# Nanobody replacements against a bacterial tRNA methyltransferase

The starting design was a 122-residue nanobody that sat against a putative bacterial tRNA (cytidine(34)-2'-O)-methyltransferase, mainly through its CDR3 loop. All structures and binding effects described here come from computation, not experiment.

Target sequence: MTINVVLYQPEIPANTGNIARTCAATDTKLHLIRPLGFSTDDKMLRRAGLDYWQYVDITYYDSIEAFFEQTDGTYYLLTKFGSKTHTSQDFTDTNENHYFIFGKETTGLPGWVKDKYENTALRIPMNDNVRALNLSNTAAILIYEALRQQNYPGLS

Starting nanobody: QVQLQESGGGLVQAGGSLRLSCAASGTTFTIDYMGWYRQAPGKERELVASISIDGDPFYADSVKGRFTISRDNAKNTVYLQMNSLKPEDTAVYYCAVWIPKRGALYGYDLYWGQGTQVTVSS

Predicted complex (target, then binder):
Amino acid sequence: MTINVVLYQPEIPANTGNIARTCAATDTKLHLIRPLGFSTDDKMLRRAGLDYWQYVDITYYDSIEAFFEQTDGTYYLLTKFGSKTHTSQDFTDTNENHYFIFGKETTGLPGWVKDKYENTALRIPMNDNVRALNLSNTAAILIYEALRQQNYPGLS
Amino acid sequence: QVQLQESGGGLVQAGGSLRLSCAASGTTFTIDYMGWYRQAPGKERELVASISIDGDPFYADSVKGRFTISRDNAKNTVYLQMNSLKPEDTAVYYCAVWIPKRGALYGYDLYWGQGTQVTVSS
């Protein structure tokens, strides 16, 4: 498992739910950094009709510092003005852990995280017809670009 | 400037019902998510229910089956039908709307109403 999605203090349940579904379908590991803006009771997630929740490899962290202490790999931020497009970054190394880090829907990521990882920040090209993309769509785009480069390991 | 006008709060006996509404004005932008939060004395504000522009709802486990969220996109108005109310539902209820943030790849500006008191007596 080399593809990882990291949600920092997610606030909108629909975004987390949609990302979890994509992770379940792709064997992508999901990392959730507390606090969440909604209840994380396992009963609530199961009662949302998400039988796929059992297939998602989810790890919770009490802080983004704890996440970095417990993990090793290459970490990517996604920003509007990132220096590389998502397709120009090499994700082909299946022995490397690739972490796509997404901030809060309102305030993003802590400043020190943005400062540390700005040189590896990615962008998804878009025009100006909309203000922003939906967080769960940006996660799905990144997951499937990395999978495309790895030739969909274990998927048909 | 975005303004949220809440109504429908009040005092009700346990087992009773209330209907909250919140109309958003002062924006021509789409409102991707609308919802209701509540804050009881001494507790943090918590999400009660939210609804996407496509009408897909989310409910906190504590209210599922008792509360129904809906929205009227033409009026930019969100409703919370609260049935089978319990004393533990007593809180200030806040309307919230999520409008896509300008200049970000993803994200939202979040706007709050002033809150409306709901008190459920035993």
């Amino acid at each position: 498992m080399t593809i990882n999605v990291v949600l920092y203090q997610p606030e909108i349940p629909a975004n987390t739910g949609n990302i979890a579904r994509t992770c379940a379908a792709t064997d992508t590991k999901l990392h959730l950094i507390r606090p969440l803006g909604f209840s994380t009771d396992d009963k609530m997630l199961r009662r949302a009709g998400l039988d796929y929740w059992q297939y998602v490899d989810i790890t919770y962290y009490d802080s983004i510092e704890a996440f970095f202490e417990q993990t090793d790999g290459t970490y990517y931020l996604l920003t509007k003005f990132g220096s590389k497009t998502h397709t120009s970054q090499d994700f082909t190394d299946t022995n490397e852990n690739h972490y796509f880090i997404f901030g809060k829907e309102t305030t993003g990521l802590p400043g020190w995280v943005k400062d540390k990882y700005e040189n590896t920040a990615l962008r998804i090209p878009m025009n100006d017809n909309v203000r922003a993309l939906n967080l769960s769509n940006t996660a799905a785009i990144l997951i499937y670009e990395a999978l495309r480069q790895q030739n969909y390991p274990g998927l048909s | 400037q975005v303004q949220l006008q809440e109504s429908g709060g009040g005092l009700v006996q346990a087992g009773g019902s209330l209907r909250l509404s919140c109309a958003a004005s002062g924006t021509t932008f789409t409102i991707d998510y609308m919802g209701w939060y509540r804050q009881a004395p001494g507790k943090e504000r918590e999400l009660v229910a939210s609804i996407s522009i496509d009408g897909d709802p989310f409910y906190a486990d504590s209210v599922k089956g008792r509360f129904t969220i809906s929205r009227d996109n033409a009026k930019n108005t969100v409703y919370l039908q609260m049935n089978s109310l319990k004393p533990e539902d007593t809180a200030v209820y806040y309307c919230a709307v999520w409008i896509p943030k300008r200049g970000a790849l993803y994200g939202y500006d979040l706007y709050w109403g002033q809150g409306t008191q709901v008190t459920v007596s035993s």

Residues are numbered sequentially along each chain, not by an antibody scheme, and belong to the nanobody unless marked as the target's.

In CDR3, Leu105 lay among target Leu78, Thr79, Lys80, Ile124 and Leu133, while Tyr106 packed against target Phe102 and Leu135. Trp98 and Tyr108 flanked target Ile12. From CDR1, Tyr33 hydrogen-bonded to target Asn15 and Asn134. Leu47, Phe58, Asp61 and Lys64 covered a patch around target Pro13, Met44 and Arg47.

## Trial 1: Trp98 to Phe, Arg102 to Lys

With these replacements, computed binding went up. Phe98 kept the packing against target Ile12 and Thr106 but no longer reached target Glu11. Arg102 had pressed against the like-charged target Arg131, which Lys102 only grazed. Either a better-fitting ring or less repulsion could have helped. Both replacements were carried forward.

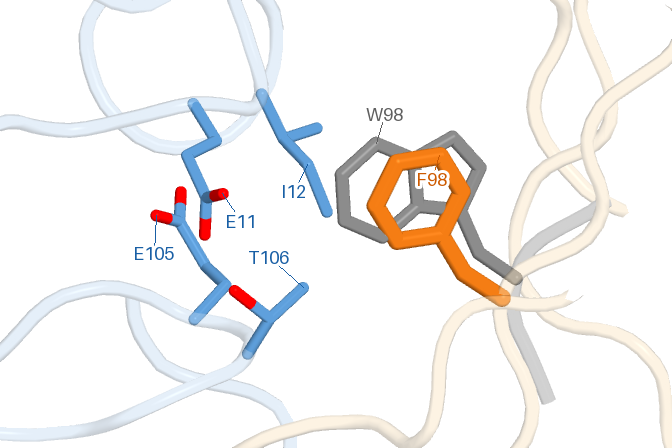
Trp98 to Phe beside target Glu11, Ile12, Glu105 and Thr106, with the old side chain gray, the new one orange and target residues blue. Only one of the repeated predictions is pictured each time, with dashes for its possible hydrogen bonds; the text counts only contacts that most of the models share.

## Trial 2: Phe29 to Tyr, Ala104 to Ser, Leu110 to Arg

The modelled interaction got stronger. Tyr29, in CDR1, rested on target Arg131 as Phe had, and Ser104 stayed at the fringe of target Lys80, Arg131 and Ala132. Arg110 preserved the packing on target Thr106 and added a salt bridge to target Glu11. That charge pair was the likeliest contributor, though it was not isolated here. This variant became the best design so far.

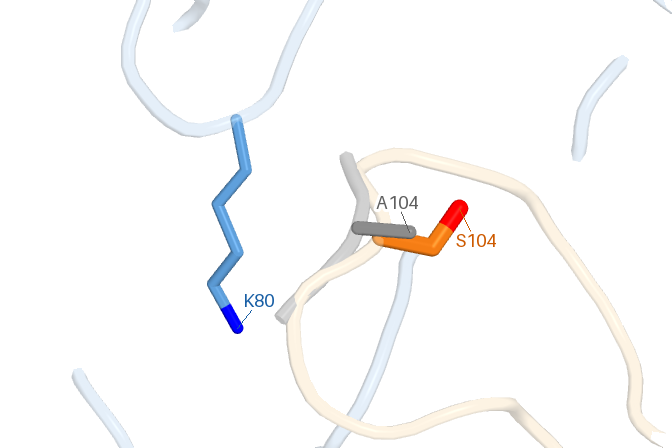
Ala104 to Ser near target Lys80.

## Trial 3: Ile99 to Phe, Ser104 to Gly, Tyr108 to Phe

Predicted affinity was much lower, and the variant was dropped. Phe99 leaned on target Arg131, which Ile had hardly touched, while Tyr29 lost its contact there. Phe108 and Gly104 largely reproduced the old contacts, but Leu105 drew away from target Ile124 and Thr138. Glycine allows more backbone freedom and may have unsettled the adjacent Leu105, although any of the replacements could have contributed.

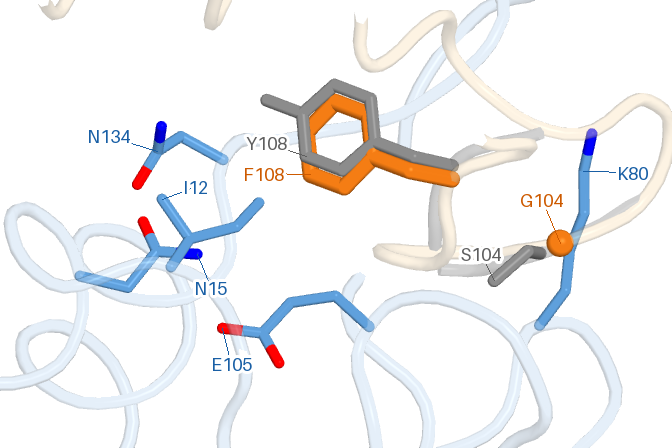
Tyr108 to Phe and Ser104 to Gly, with target Ile12, Asn15, Lys80, Glu105 and Asn134.

## Trial 4: Phe98 to Trp, Lys101 to Arg, Ser104 to Gly

This variant was predicted to bind far worse and was not kept. Trp98 touched target Ile12 but not Thr106, and Arg101 maintained the lysine's hydrogen bond to the backbone of target Thr106. Gly104 made only light contacts, and Leu105 again lost target Ile124. The recurrence cast suspicion on glycine, though restoring Trp98 may also have carried a cost.

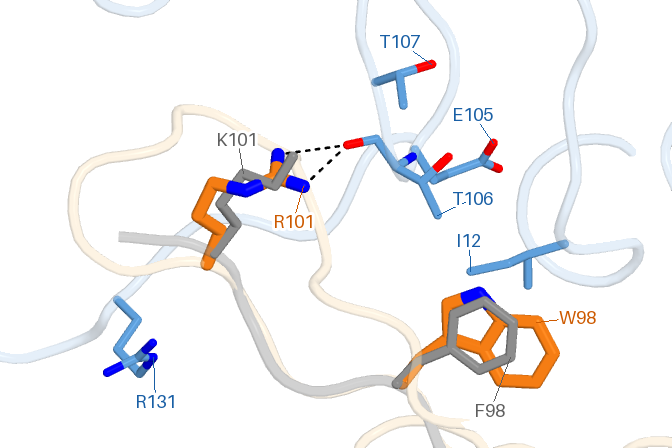
Lys101 to Arg and Phe98 to Trp, with target Ile12, Glu105, Thr106, Thr107 and Arg131.

## Trial 5: Phe98 to Val

Computed binding went down, so Phe98 stayed. The phenyl ring had packed on target Ile12 and Thr106, whereas the short valine only brushed Ile12. Tyr33 also lost its hydrogen bonds to target Asn15 and Asn134, and a new salt bridge from Asp109 to target Arg131 did not compensate. Position 98 appeared to need enough bulk to reach the target, perhaps also to support Tyr33.

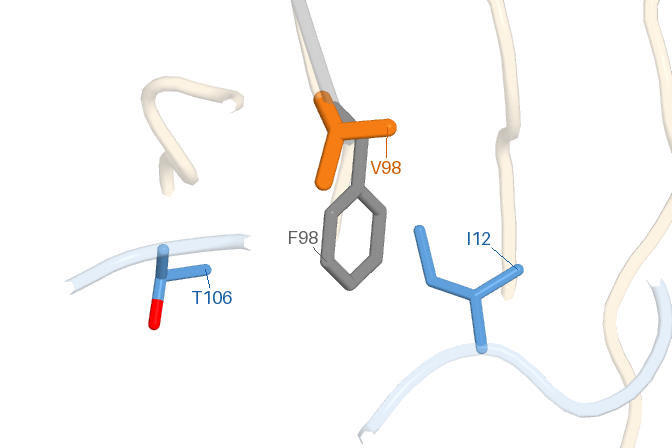
Phe98 to Val beside target Ile12 and Thr106.

## Trial 6: Ile99 to Phe, Tyr108 to Val

Predicted affinity was about the same, and neither replacement was adopted. Phe99 found no lasting contact. Val108 gave up target Ile12 but kept the main-chain hydrogen bond with target Glu105 and packed on target Glu105 and Thr106, while Phe98 lost the latter. Unless the effects cancelled, the ring at 108 was dispensable, and Phe99 alone was unlikely to explain trial 3.

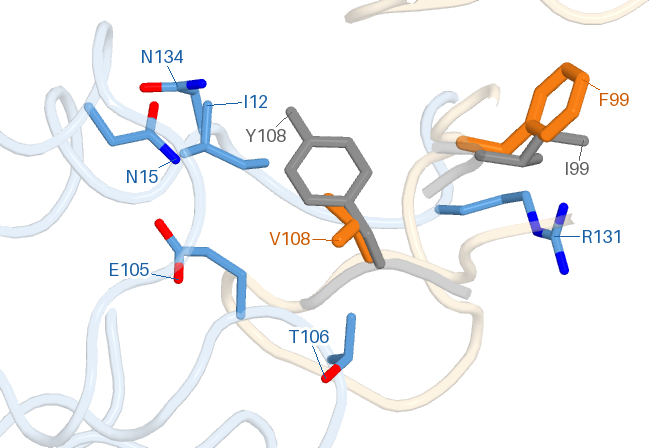
Tyr108 to Val and Ile99 to Phe, with target Ile12, Asn15, Glu105, Thr106, Arg131 and Asn134.

## Trial 7: Tyr33 to Trp, Arg110 to Tyr

The modelled interaction got much weaker, and the pair was discarded. Trp33 still covered target Ile12 and Ala14 but, lacking the tyrosine hydroxyl, made no hydrogen bonds to target Asn15 or Asn134. Neutral Tyr110 lay on target Thr106 without the salt bridge to Glu11. Lys101 lost its hydrogen bond as well. Both replacements preserved packing while removing polar partners, so both may have mattered.

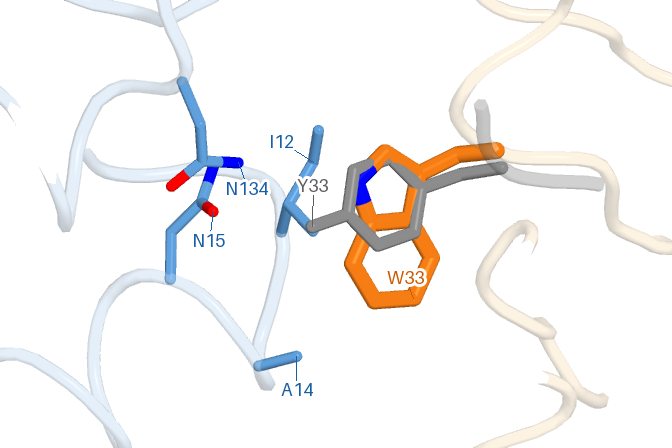
Tyr33 to Trp among target Ile12, Ala14, Asn15 and Asn134.

## Trial 8: Lys102 to Arg

Restoring the original arginine left computed binding essentially unchanged, and Lys102 was retained. Here both side chains merely skimmed target Arg131. This suggested that the predicted gain in trial 1 owed more to Phe98, although the surrounding sequence had since changed.

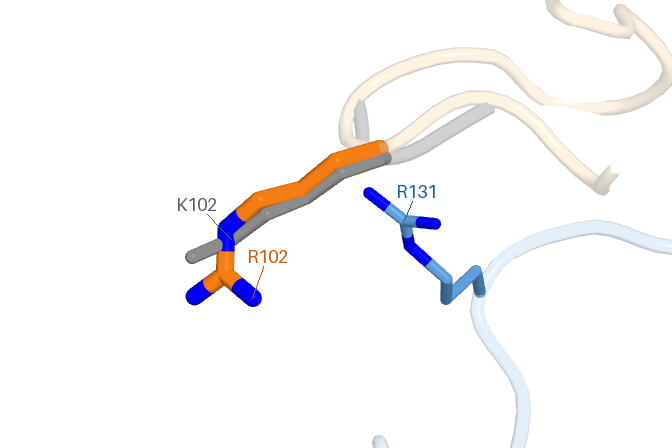
Lys102 to Arg near target Arg131.

## Trial 9: Leu105 to Ile, Gly107 to Leu, Asp109 to Asn

The variant was predicted to bind about as well as the best design so far, which stayed in place. Ile105 held target Leu78, Thr79 and Leu133, including the main-chain hydrogen bond, but lost target Lys80, Ile124 and Thr138. Leu107 added packing on target Glu105 and Gly108, and Asn109 remained peripheral. Elsewhere, Asp61 paired with target Arg47 and Lys101 lost its hydrogen bond. Gains and losses may have balanced.

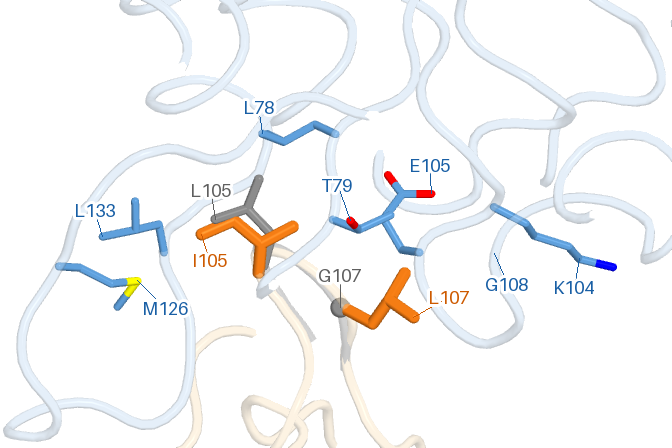
Leu105 to Ile and Gly107 to Leu, with target Leu78, Thr79, Glu105, Gly108 and Leu133.

## Trial 10: Phe98 to Leu, Pro100 to Tyr, Tyr108 to Arg

Computed binding fell sharply, and the variant was set aside. It had no reliably predicted placement, so new contacts could not be read. The replacements removed both rings flanking target Ile12, along with a rigid proline whose backbone had hydrogen-bonded to target Arg131. Together they may have disrupted the shape of CDR3.

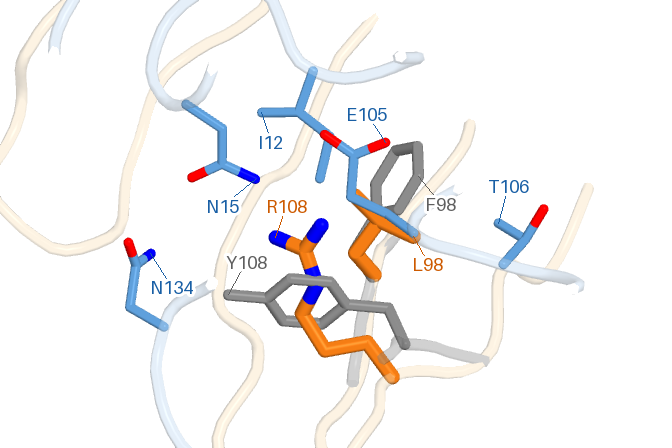
Tyr108 to Arg and Phe98 to Leu, laid onto the earlier design's pose, with target Ile12, Asn15, Glu105, Thr106 and Asn134.

## Trial 11: Pro100 to Trp

Predicted affinity was far lower, so Pro100 remained. Tryptophan packed on target Arg131 and Ala132, but the backbone hydrogen bond to Arg131 disappeared. Leu105 also lost target Ile124, and Arg110 lost target Thr106. Proline probably held the loop in a shape that extra surface contact could not make up for.

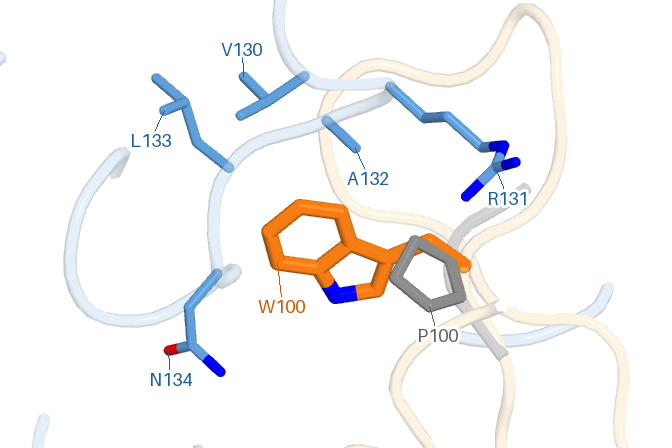
Pro100 to Trp against target Val130, Arg131, Ala132, Leu133 and Asn134.

## Trial 12: Phe98 to Ile, Tyr106 to Leu

This pair was predicted to bind much worse and was not taken further. The model settled on no dependable arrangement of the complex. Tyr106 had combined packing on target Phe102 and Leu135 with a hydrogen bond to the backbone of target Gly103, a bond the leucine side chain cannot make. Ile98 may have shared the short reach of valine in trial 5.

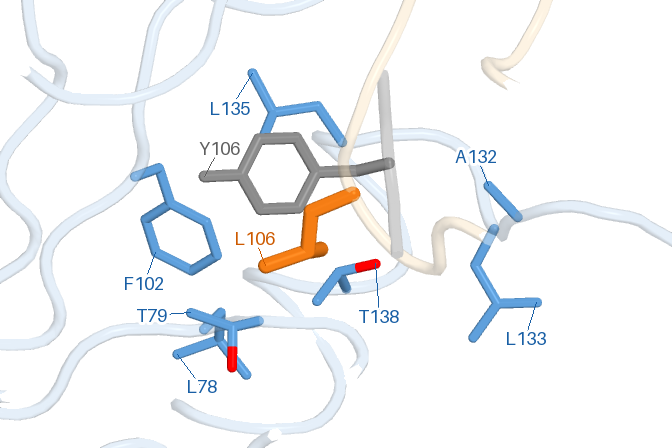
Tyr106 to Leu, with target Leu78, Phe102, Leu133, Leu135 and Thr138.

## Trial 13: Arg110 to His

The modelled interaction got weaker, and Arg110 was kept. Histidine, shorter and mostly uncharged at neutral pH, still packed on target Thr106 but formed no salt bridge with target Glu11. This single replacement supported the value of the charge pair introduced in trial 2.

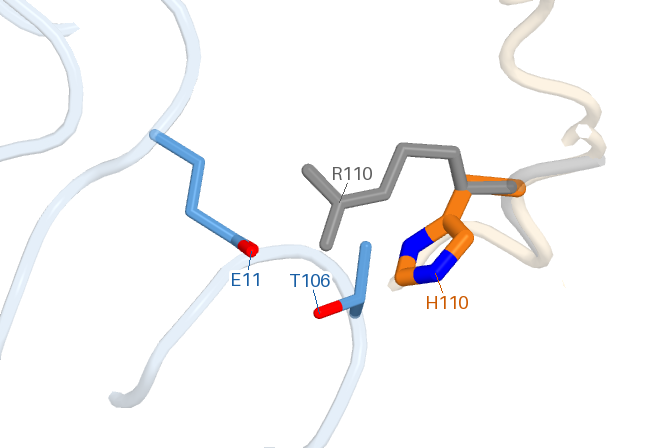
Arg110 to His beside target Glu11 and Thr106.

## Trial 14: Ser104 to Leu, Tyr106 to Leu

Computed binding went down steeply, leaving the best design so far unchanged. Leu104 packed on target Lys80. Leu106 contacted target Leu78, Phe102, Leu135 and Thr138 but lacked the hydrogen bond to target Gly103. Between them, Leu105 lost its main-chain bond with target Leu133 and its packing on target Lys80 and Thr138. Added hydrophobic contact apparently could not replace the hydrogen bonds seating the loop, though neither leucine was tried alone.

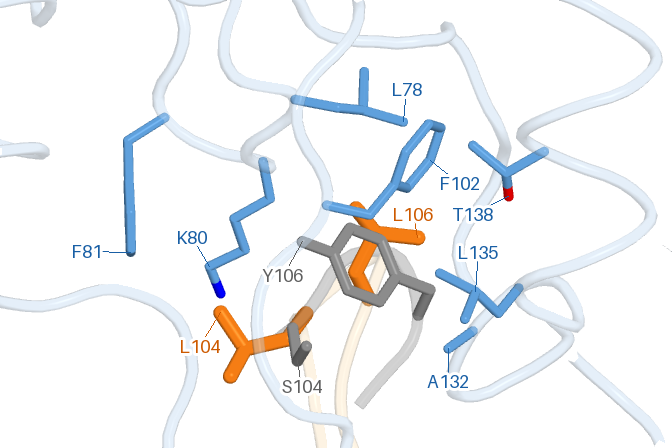
Tyr106 to Leu and Ser104 to Leu, with target Leu78, Lys80, Phe102, Leu135 and Thr138.

## Trial 15: Tyr108 to Gln

Predicted affinity was higher, and Gln108 was adopted. Glutamine kept the packing and main-chain hydrogen bond with target Glu105 but gave up target Ile12, while Phe98 lost target Thr106. These contacts do not explain the improvement. A flexible polar side chain may simply have suited this partly polar site better than a ring or the valine of trial 6.

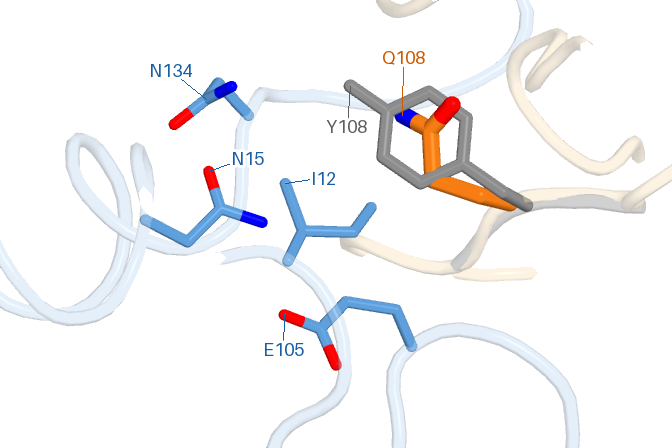
Tyr108 to Gln, with target Ile12, Asn15, Glu105 and Asn134.

## The resulting design

The best design overall came from trial 15. It had a confidently modelled interface and was predicted to bind far better than the start. It carried Phe29 to Tyr, Trp98 to Phe, Arg102 to Lys, Ala104 to Ser, Tyr108 to Gln and Leu110 to Arg.

Final nanobody: QVQLQESGGGLVQAGGSLRLSCAASGTTYTIDYMGWYRQAPGKERELVASISIDGDPFYADSVKGRFTISRDNAKNTVYLQMNSLKPEDTAVYYCAVFIPKKGSLYGQDRYWGQGTQVTVSS

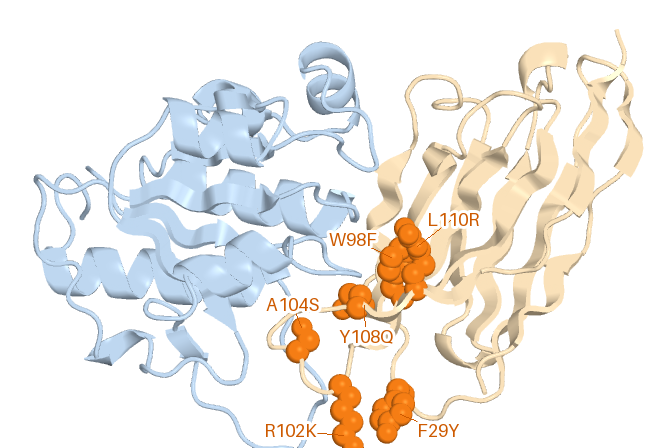
The whole final complex, with the target pale blue, the nanobody pale orange and side chains that differ from the start as orange spheres.

## What this target wants

The predictions favored a CDR3 that combined hydrophobic packing with hydrogen bonds to the target's backbone. Leu105 filled the site around target Leu78 and Ile124, with isoleucine tolerated in one combination. Tyr106 supplied both a ring for target Phe102 and a hydroxyl for target Gly103. Pro100 appeared to set the loop's shape.

Around target Ile12, they favored phenylalanine at 98, tyrosine at 33 to reach target Asn15 and Asn134, and a long, positive arginine at 110 to pair with target Glu11. Position 108 kept its main-chain bond to target Glu105 with several side chains and did best as glutamine. Position 102 accepted lysine or arginine.

The clearest things to avoid were valine at 98, tryptophan at 100 and histidine at 110, each of which lowered predicted affinity on its own. Glycine or leucine at 104, leucine at 106 and tryptophan at 33 were disfavored only in combinations, so the case against them is less certain. Extra packing generally did not pay in these predictions when it came at the expense of a hydrogen bond.